Fitting a nanobody to fluorescence recovery protein

How do you bind a surface where oily side chains sit right beside charged ones? This site on fluorescence recovery protein, from Pseudomonadota, mixes leucines and aromatic rings with lysine, glutamate and aspartate. A binder has to cover the greasy parts without stranding polar groups away from water.

The target sequence: MHDLKWSAAEKKLAHHVFEAALTTELAEIMADFKARAAAITQPQEIWPLQEYLARKQREIDRKYDYRYSQLLFVFGQLIREERVQEAQLAGLSEEKLGYIRRSASL

The starting nanobody: QVQLVESGGGLVQAGGSLRLSCAASGSTSFIYDMGWYRQAPGKERELVAAIESADDSTYYADSVKGRFTISRDNAKNTVYLQMNSLKPEDTAVYYCAAKKFAVPGPYWGQGTQVTVSS

The two are predicted to dock like this:
Amino acid sequence: MHDLKWSAAEKKLAHHVFEAALTTELAEIMADFKARAAAITQPQEIWPLQEYLARKQREIDRKYDYRYSQLLFVFGQLIREERVQEAQLAGLSEEKLGYIRRSASL
Amino acid sequence: QVQLVESGGGLVQAGGSLRLSCAASGSTSFIYDMGWYRQAPGKERELVAAIESADDSTYYADSVKGRFTISRDNAKNTVYLQMNSLKPEDTAVYYCAAKKFAVPGPYWGQGTQVTVSS
């Protein structure tokens, strides 16, 4: 996987798919946070919400690693989570798609 | 959310050199592009140089190619612009910019004045 070459078209596709997935997941976290915030009734319940956001931030930062050496693993995980479909990545080389499929099946 | 602080501007004679620095702080996750823009009096702000975080690939405006070099210190979220062979037409306010995934528009620094005298 290291030393794979990324064409300009592949970089543009990767950027687009990565950003779309990240944007959607952040919107879901925001919606869930709003629902949780609306459900609390006692002041001390705000601290678990703070921990929820801190945990989500760490998860997002770890999952969405925009380095070309890591992107095939990132896309594999996003496919496993059903956040990305392989069809969205069809512009990548068959070699890259093969690595992504293997990562996604684990 | 992202704060950008430029430094290194000043007055220099034509043919001289300056090095600009820009340190990013705050919510710096998912910054994918950092760069330098400049704006001379009466002109539009123009992109001078940029560096992409994914592989450190660089872009330069034709007017500065071969004279300016952008580089990045990943550990410090800092970018640098080495400006050599400065010309009076390089005189401008230089702005640092950062682009972040899932956020519209770049974040901007306050700018640093570069003045190149003949």

Residues are numbered sequentially along each chain, with no antibody numbering scheme. All structures and binding outcomes here are computed, and none has been tested at the bench.

The nanobody starts with all three binding loops engaged. CDR1 meets the target around Leu22 and Asp61, CDR2 around Lys11 and Tyr68, and CDR3 around Phe18 and Glu19. Each mutant is built on the current lead, initially this starting design, and compared with it.

Q: True or false: is S29H predicted to boost affinity for the target?

A: True, predicted affinity goes up. In CDR1, Ser29 hydrogen-bonds to the target's Asp61, whereas histidine rests against that residue. The binder's Glu52 also gains a hydrogen bond to the target's Tyr68, so the benefit may not be entirely local. This mutant becomes the current lead.

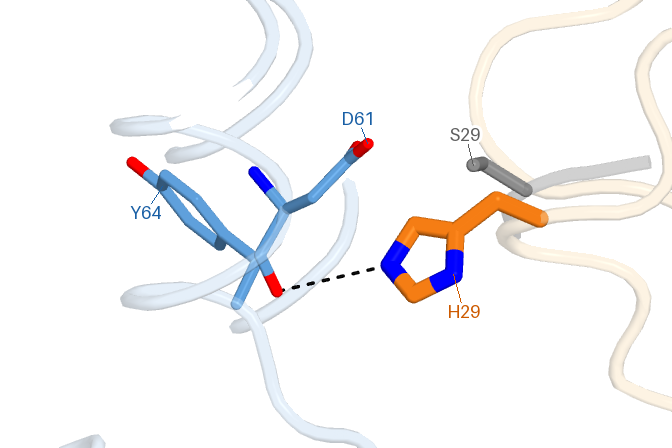
S29H beside target Asp61 and Tyr64, with the old side chain gray, the new one orange and target residues blue. The close-ups each come from a single predicted structure, whose polar contacts are dashed; the text goes by what most predictions agree on, which may be fewer bonds.

Q: Does S27Y raise, lower or preserve predicted binding?

A: It lowers it sharply. Ser27 in CDR1 has no stable contact with the target, and with tyrosine there the complex cannot be modelled reliably. The ring may be hard to accommodate in this version of the loop, but the contacts offer no explanation.

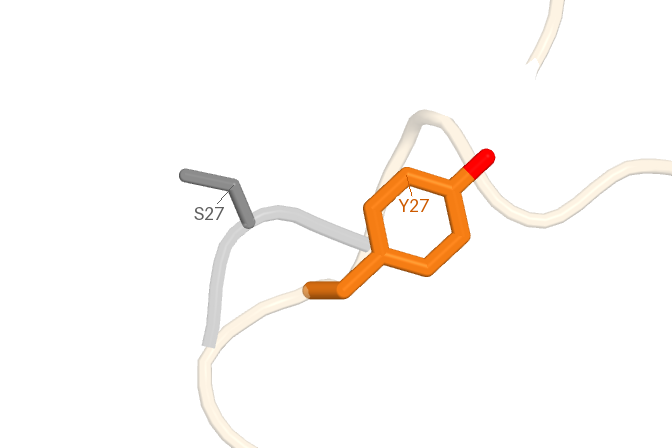
S27Y laid onto the earlier design's pose, with no target residue close enough to draw.

Q: Does the mutant combining H29S, S53I and A54G gain or lose predicted affinity?

A: Neither, as predicted affinity is about the same. Ser29 recovers its hydrogen bond to the target's Asp61, and CDR2 position 53 stays off the interface. Gly54 trades alanine's packing on the target's Tyr66 and Tyr68 for a backbone-to-backbone hydrogen bond with Tyr68. The binder's Glu52 adds a salt bridge to the target's Lys11. Gains and losses may cancel, and the current lead stays.

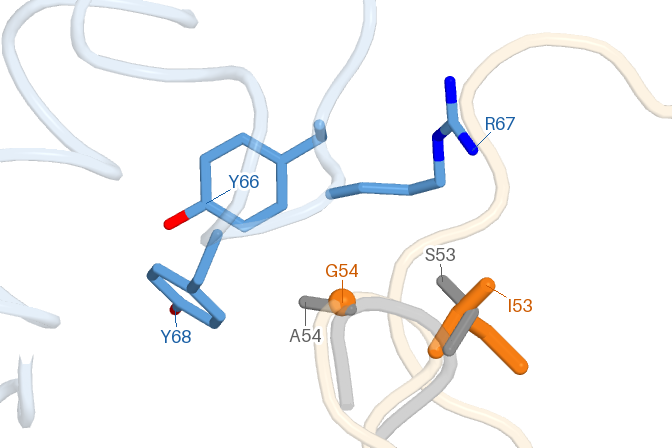
A54G and S53I near target Tyr66, Arg67 and Tyr68.

Q: Does Y32R retain, exceed or fall short of the current lead's predicted binding?

A: It falls far short in the prediction. Tyr32 in CDR1 lies against the target's His15, and the arginine mutant finds no convincing binding position. A flexible, charged chain is probably a poor stand-in for a broad ring here.

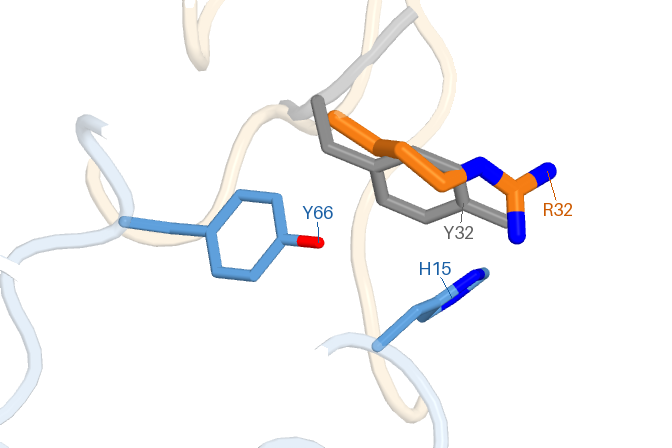
Y32R near target His15 and Tyr66.

Q: Is the combination of F30I, D55S and F101L a predicted gain, a loss or neutral?

A: A large predicted loss, with no dependable model of the complex. In the current lead, Phe30 covers the target's Leu22, Ile60 and Tyr64, Asp55 forms a salt bridge with Lys11, and Phe101 sits against His15, Phe18, Glu19 and Tyr66. Two rings and a charge disappear together, so no single substitution can be blamed.

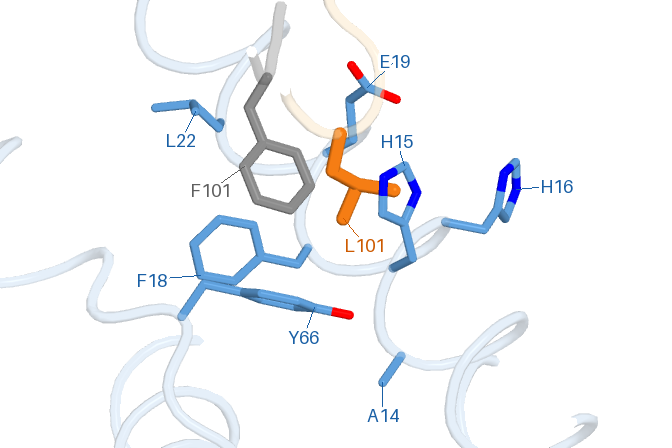
F101L laid onto the earlier design's pose, near target Ala14, His15, His16, Phe18, Glu19, Leu22 and Tyr66.

Q: Is A54S expected to be beneficial, detrimental or neutral?

A: Strongly detrimental, by prediction. Serine touches the target's Tyr66 and Tyr68 just as alanine does. Nearby, the binder's Ser57 gains a hydrogen bond to the target's Lys11, while Glu52 loses its bond to Tyr68. One plausible cost is tucking a water-loving hydroxyl against two aromatic rings.

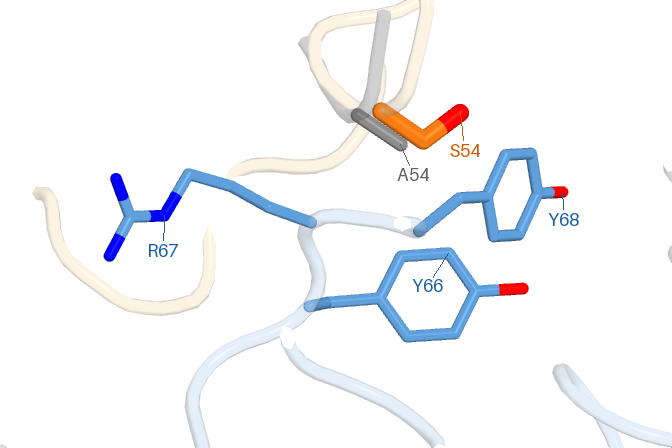
A54S beside target Tyr66, Arg67 and Tyr68.

Q: True or false: would F101S boost predicted affinity?

A: False, predicted affinity drops steeply and no reliable complex emerges. Phe101 in CDR3 spans the target's His15, Phe18, Glu19 and Tyr66. Serine is tiny and polar, so it presumably leaves that patch uncovered.

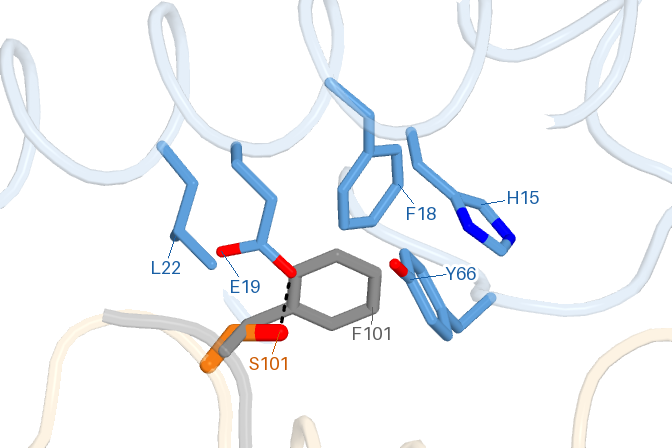
F101S with target His15, Phe18, Glu19, Leu22 and Tyr66.

Q: Does F30L raise, lower or preserve predicted binding?

A: It raises it. Leucine keeps phenylalanine's contacts with the target's Leu22 and Tyr64 but reaches Phe18 in place of Ile60. The binder's His29 also gains a hydrogen bond to the backbone of Tyr64. A smaller, still hydrophobic side chain seems to let CDR1 settle more comfortably. F30L joins S29H in the current lead.

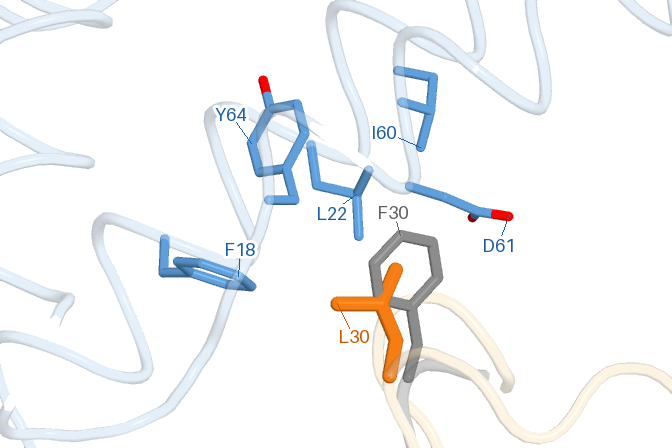
F30L among target Phe18, Leu22, Ile60, Asp61 and Tyr64.

Q: Does the F101M mutant gain or lose predicted affinity?

A: It loses predicted affinity. Methionine reaches the same target residues as phenylalanine (His15, Phe18, Glu19 and Tyr66), but the binder's Leu30 slips off the target's Leu22. A flexible chain probably fills this aromatic neighborhood less well than a rigid, flat ring.

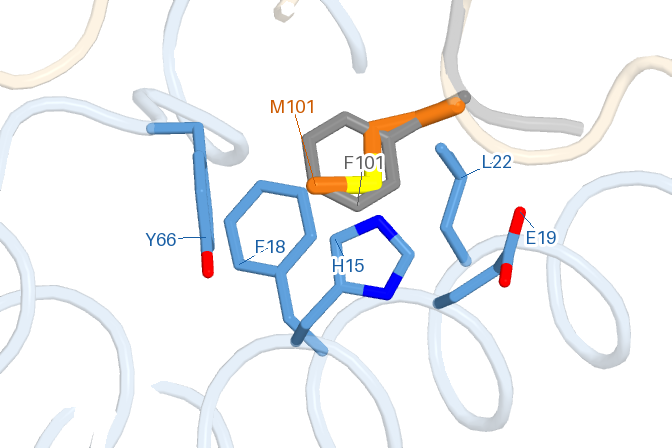
F101M with target His15, Phe18, Glu19, Leu22 and Tyr66.

Q: Does Y32H retain, exceed or fall short of the current lead's predicted binding?

A: It falls short in the prediction. Tyrosine lies against the target's His15, while the smaller histidine only grazes it. Taken with the arginine result, this suggests the position needs a large aromatic face.

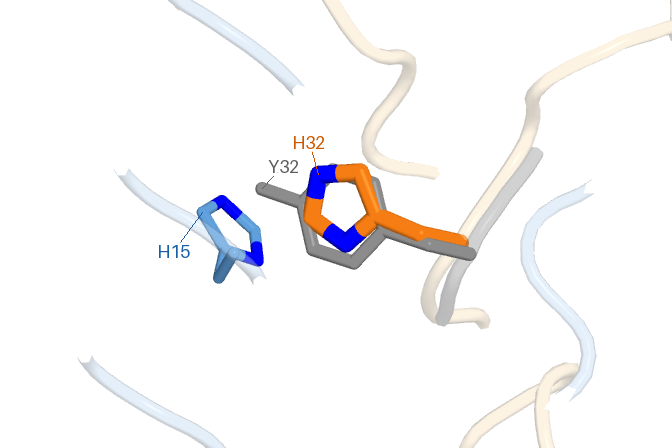
Y32H beside target His15.

Q: Is the combination of S57G, F101I and A102W a predicted gain, a loss or neutral?

A: A large predicted loss, and the binder cannot be placed with any certainty. In the current lead, Ser57 only brushes the target's Lys11, Phe101 covers the patch around Phe18, and Ala102 touches Leu22 while its backbone hydrogen-bonds to Glu19. Losing the ring at 101 and adding bulk at 102 are both suspects, but this mutant cannot separate the effects.

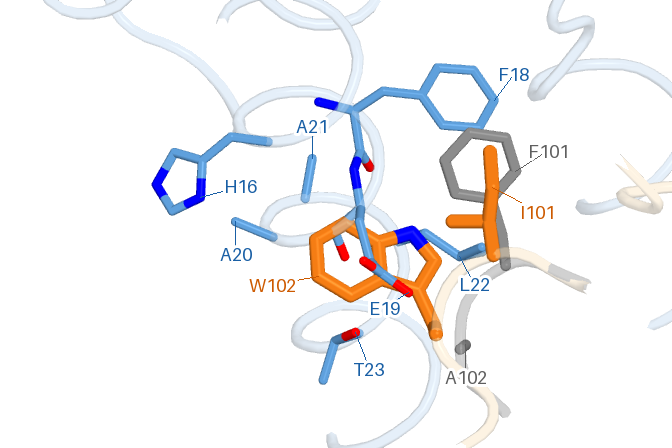
F101I and A102W laid onto the earlier design's pose, near target His16, Phe18, Glu19, Ala20, Ala21, Leu22 and Thr23.

Q: Is A54P expected to be beneficial, detrimental or neutral?

A: Detrimental, by prediction. In the current lead, Ala54 touches the target's Tyr66 and Tyr68 and shares a backbone hydrogen bond with Tyr68. Proline gives up that bond and Tyr66, contacting Trp6, Lys11, Tyr68 and Leu71 instead. The binder's Tyr32 and Ser53 take up Tyr66 and Glu52 pairs with Lys11, but His29 loses its bond to the Tyr64 backbone. The rigid ring seems to shift the fit at a cost the new contacts do not repay.

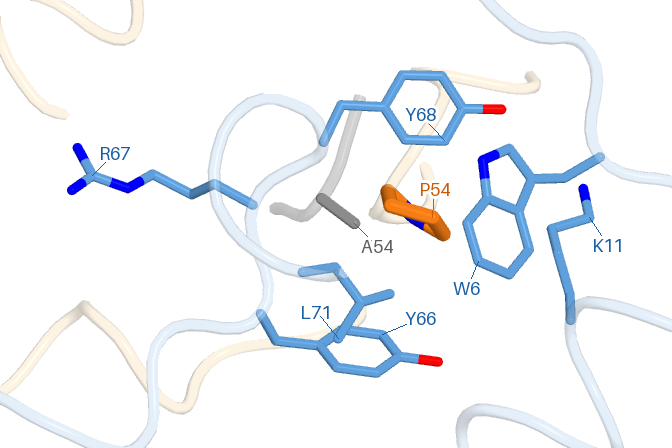
A54P among target Trp6, Lys11, Tyr66, Arg67, Tyr68 and Leu71.

Q: True or false: would S27Y, H29S and D33E together boost predicted affinity?

A: True, predicted affinity goes up. Where Ser27 had no lasting contact, Tyr27 lies against the target's Gln57 and Asp61 and hydrogen-bonds to Asp61. Ser29 gives up histidine's packing on Asp61 and its bonds to the backbone of Asp61 and Tyr64, making its own hydrogen bond to Asp61. Position 33 stays off the interface.

S27Y alone fared badly earlier, so context matters. A smaller residue at 29 may make room for the ring, though Leu30 and Glu33 are also new since then. All three substitutions enter the current lead.

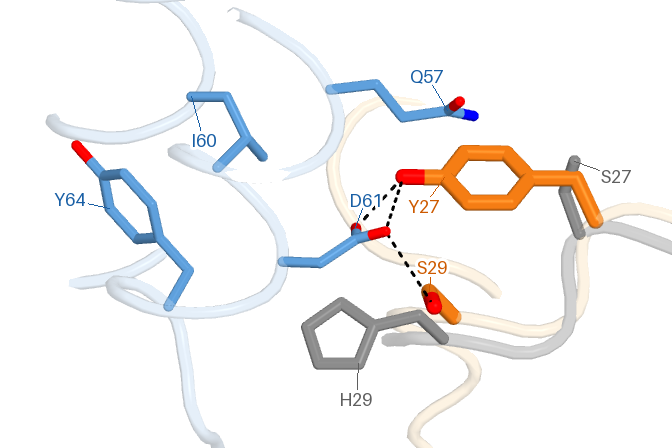
H29S and S27Y near target Gln57, Ile60, Asp61 and Tyr64.

Q: Does F101Y raise, lower or preserve predicted binding?

A: It lowers it sharply, leaving no trustworthy model of the complex. Phe101 now touches the target's Leu22 as well as His15, Phe18, Glu19 and Tyr66. Tyrosine adds only a hydroxyl, which suggests there is either no room or no polar partner at the tip of the ring.

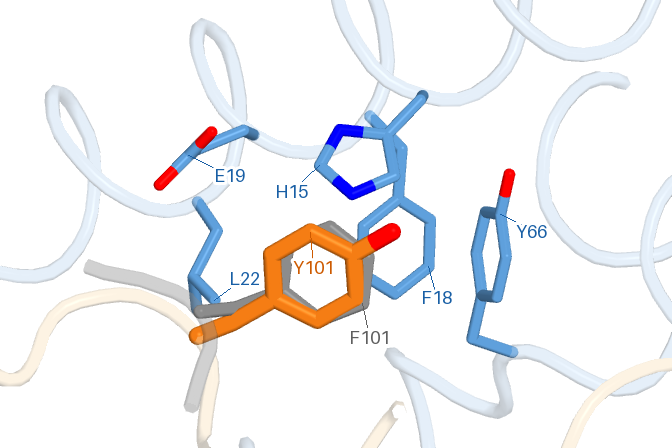
F101Y with target His15, Phe18, Glu19, Leu22 and Tyr66.

Q: Does the A102H mutant gain or lose predicted affinity?

A: It loses a great deal of predicted affinity. Histidine keeps the backbone hydrogen bond to the target's Glu19, but leaves Leu22 to touch Thr23 and Leu26 and hydrogen-bond to Thr23. Over in CDR1, Tyr27 loses its bond to the target's Asp61. The extra bulk in CDR3 may nudge the whole binder out of place.

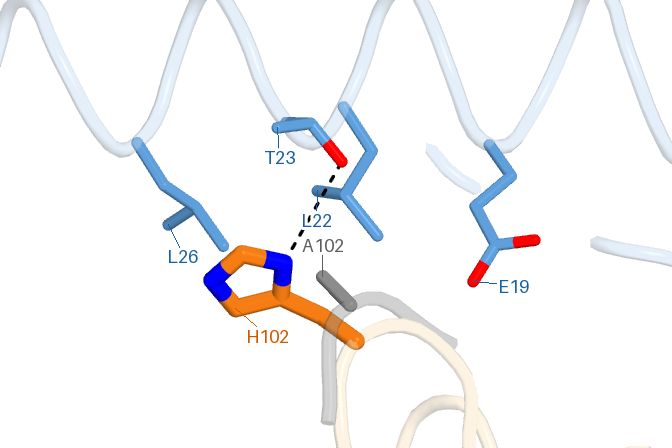
A102H near target Glu19, Leu22, Thr23 and Leu26.

Q: Made on the updated current lead, does F101M retain, exceed or fall short of its predicted binding?

A: It falls short in the prediction, as before. Methionine holds on to the target's His15, Phe18, Glu19 and Tyr66 but misses Leu22, which phenylalanine reaches. Hydrophobicity without the ring's shape appears to do only part of the job.

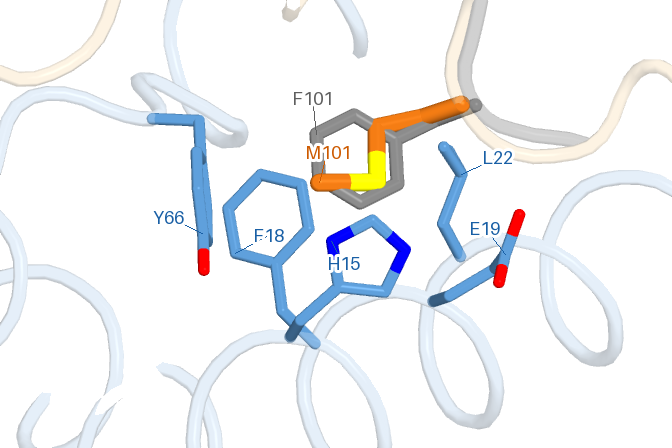
F101M alongside target His15, Phe18, Glu19, Leu22 and Tyr66.

Q: Is D55N a predicted gain, a loss or neutral?

A: A predicted loss. Asparagine is nearly the same shape as aspartate and still touches the target's Tyr68, but the salt bridge to Lys11 is gone. That points to the negative charge as what matters at this CDR2 position.

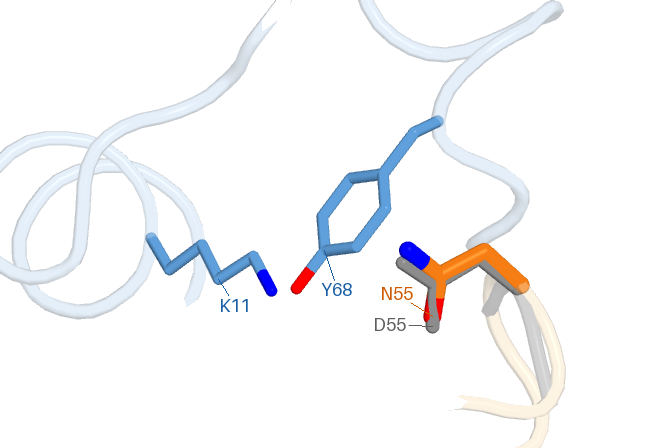
D55N beside target Lys11 and Tyr68.

Q: On the updated current lead, is A54S expected to be beneficial, detrimental or neutral?

A: Strongly detrimental again, by prediction. Serine and alanine both touch the target's Tyr66 and Tyr68, so the contacts do not explain the drop. The repeat result fits the idea that a hydroxyl is unwelcome against these rings.

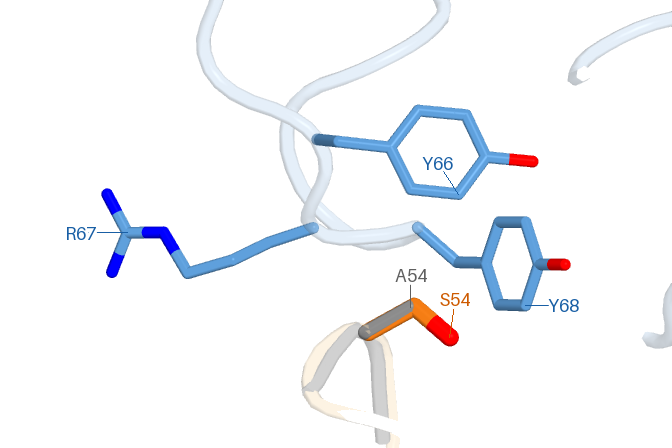
A54S next to target Tyr66, Arg67 and Tyr68.

The best design overall carries S27Y, F30L and D33E, with position 29 back at its original serine. It is predicted to bind far better than the starting nanobody, and its interface is modelled with confidence.

Its sequence: QVQLVESGGGLVQAGGSLRLSCAASGYTSLIYEMGWYRQAPGKERELVAAIESADDSTYYADSVKGRFTISRDNAKNTVYLQMNSLKPEDTAVYYCAAKKFAVPGPYWGQGTQVTVSS

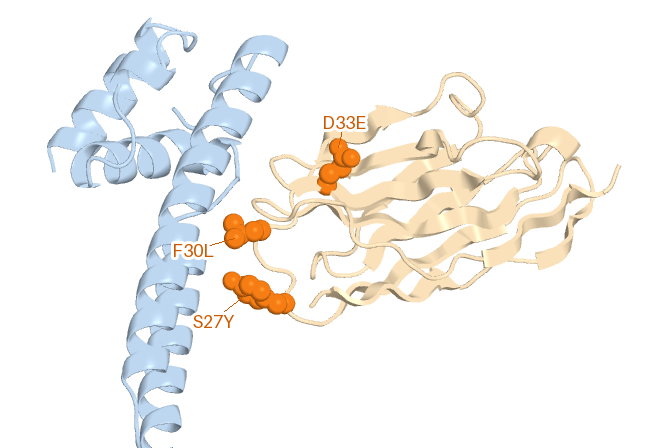
The final complex, with the target pale blue, the binder pale orange and side chains that differ from the start as orange spheres.

So what does this target want? In CDR3, the predictions favor phenylalanine at 101, spread across the target's His15, Phe18, Glu19, Leu22 and Tyr66, and a small alanine at 102 whose backbone bonds to Glu19. In CDR1, they favor leucine at 30 against Phe18, Leu22 and Tyr64, and tyrosine at 32 against His15. Tyrosine at 27 and serine at 29 both hydrogen-bond to Asp61, though that tyrosine is supported only in the company of Ser29, Leu30 and Glu33. In CDR2, they favor alanine at 54 against Tyr66 and Tyr68 and a negative charge at 55 for Lys11, with Glu52 bonding to Tyr68.

The predictions argue against serine or proline at 54, arginine or histidine at 32, removing the charge at 55, adding bulk at 102, and every replacement tried for Phe101, even one as close as tyrosine.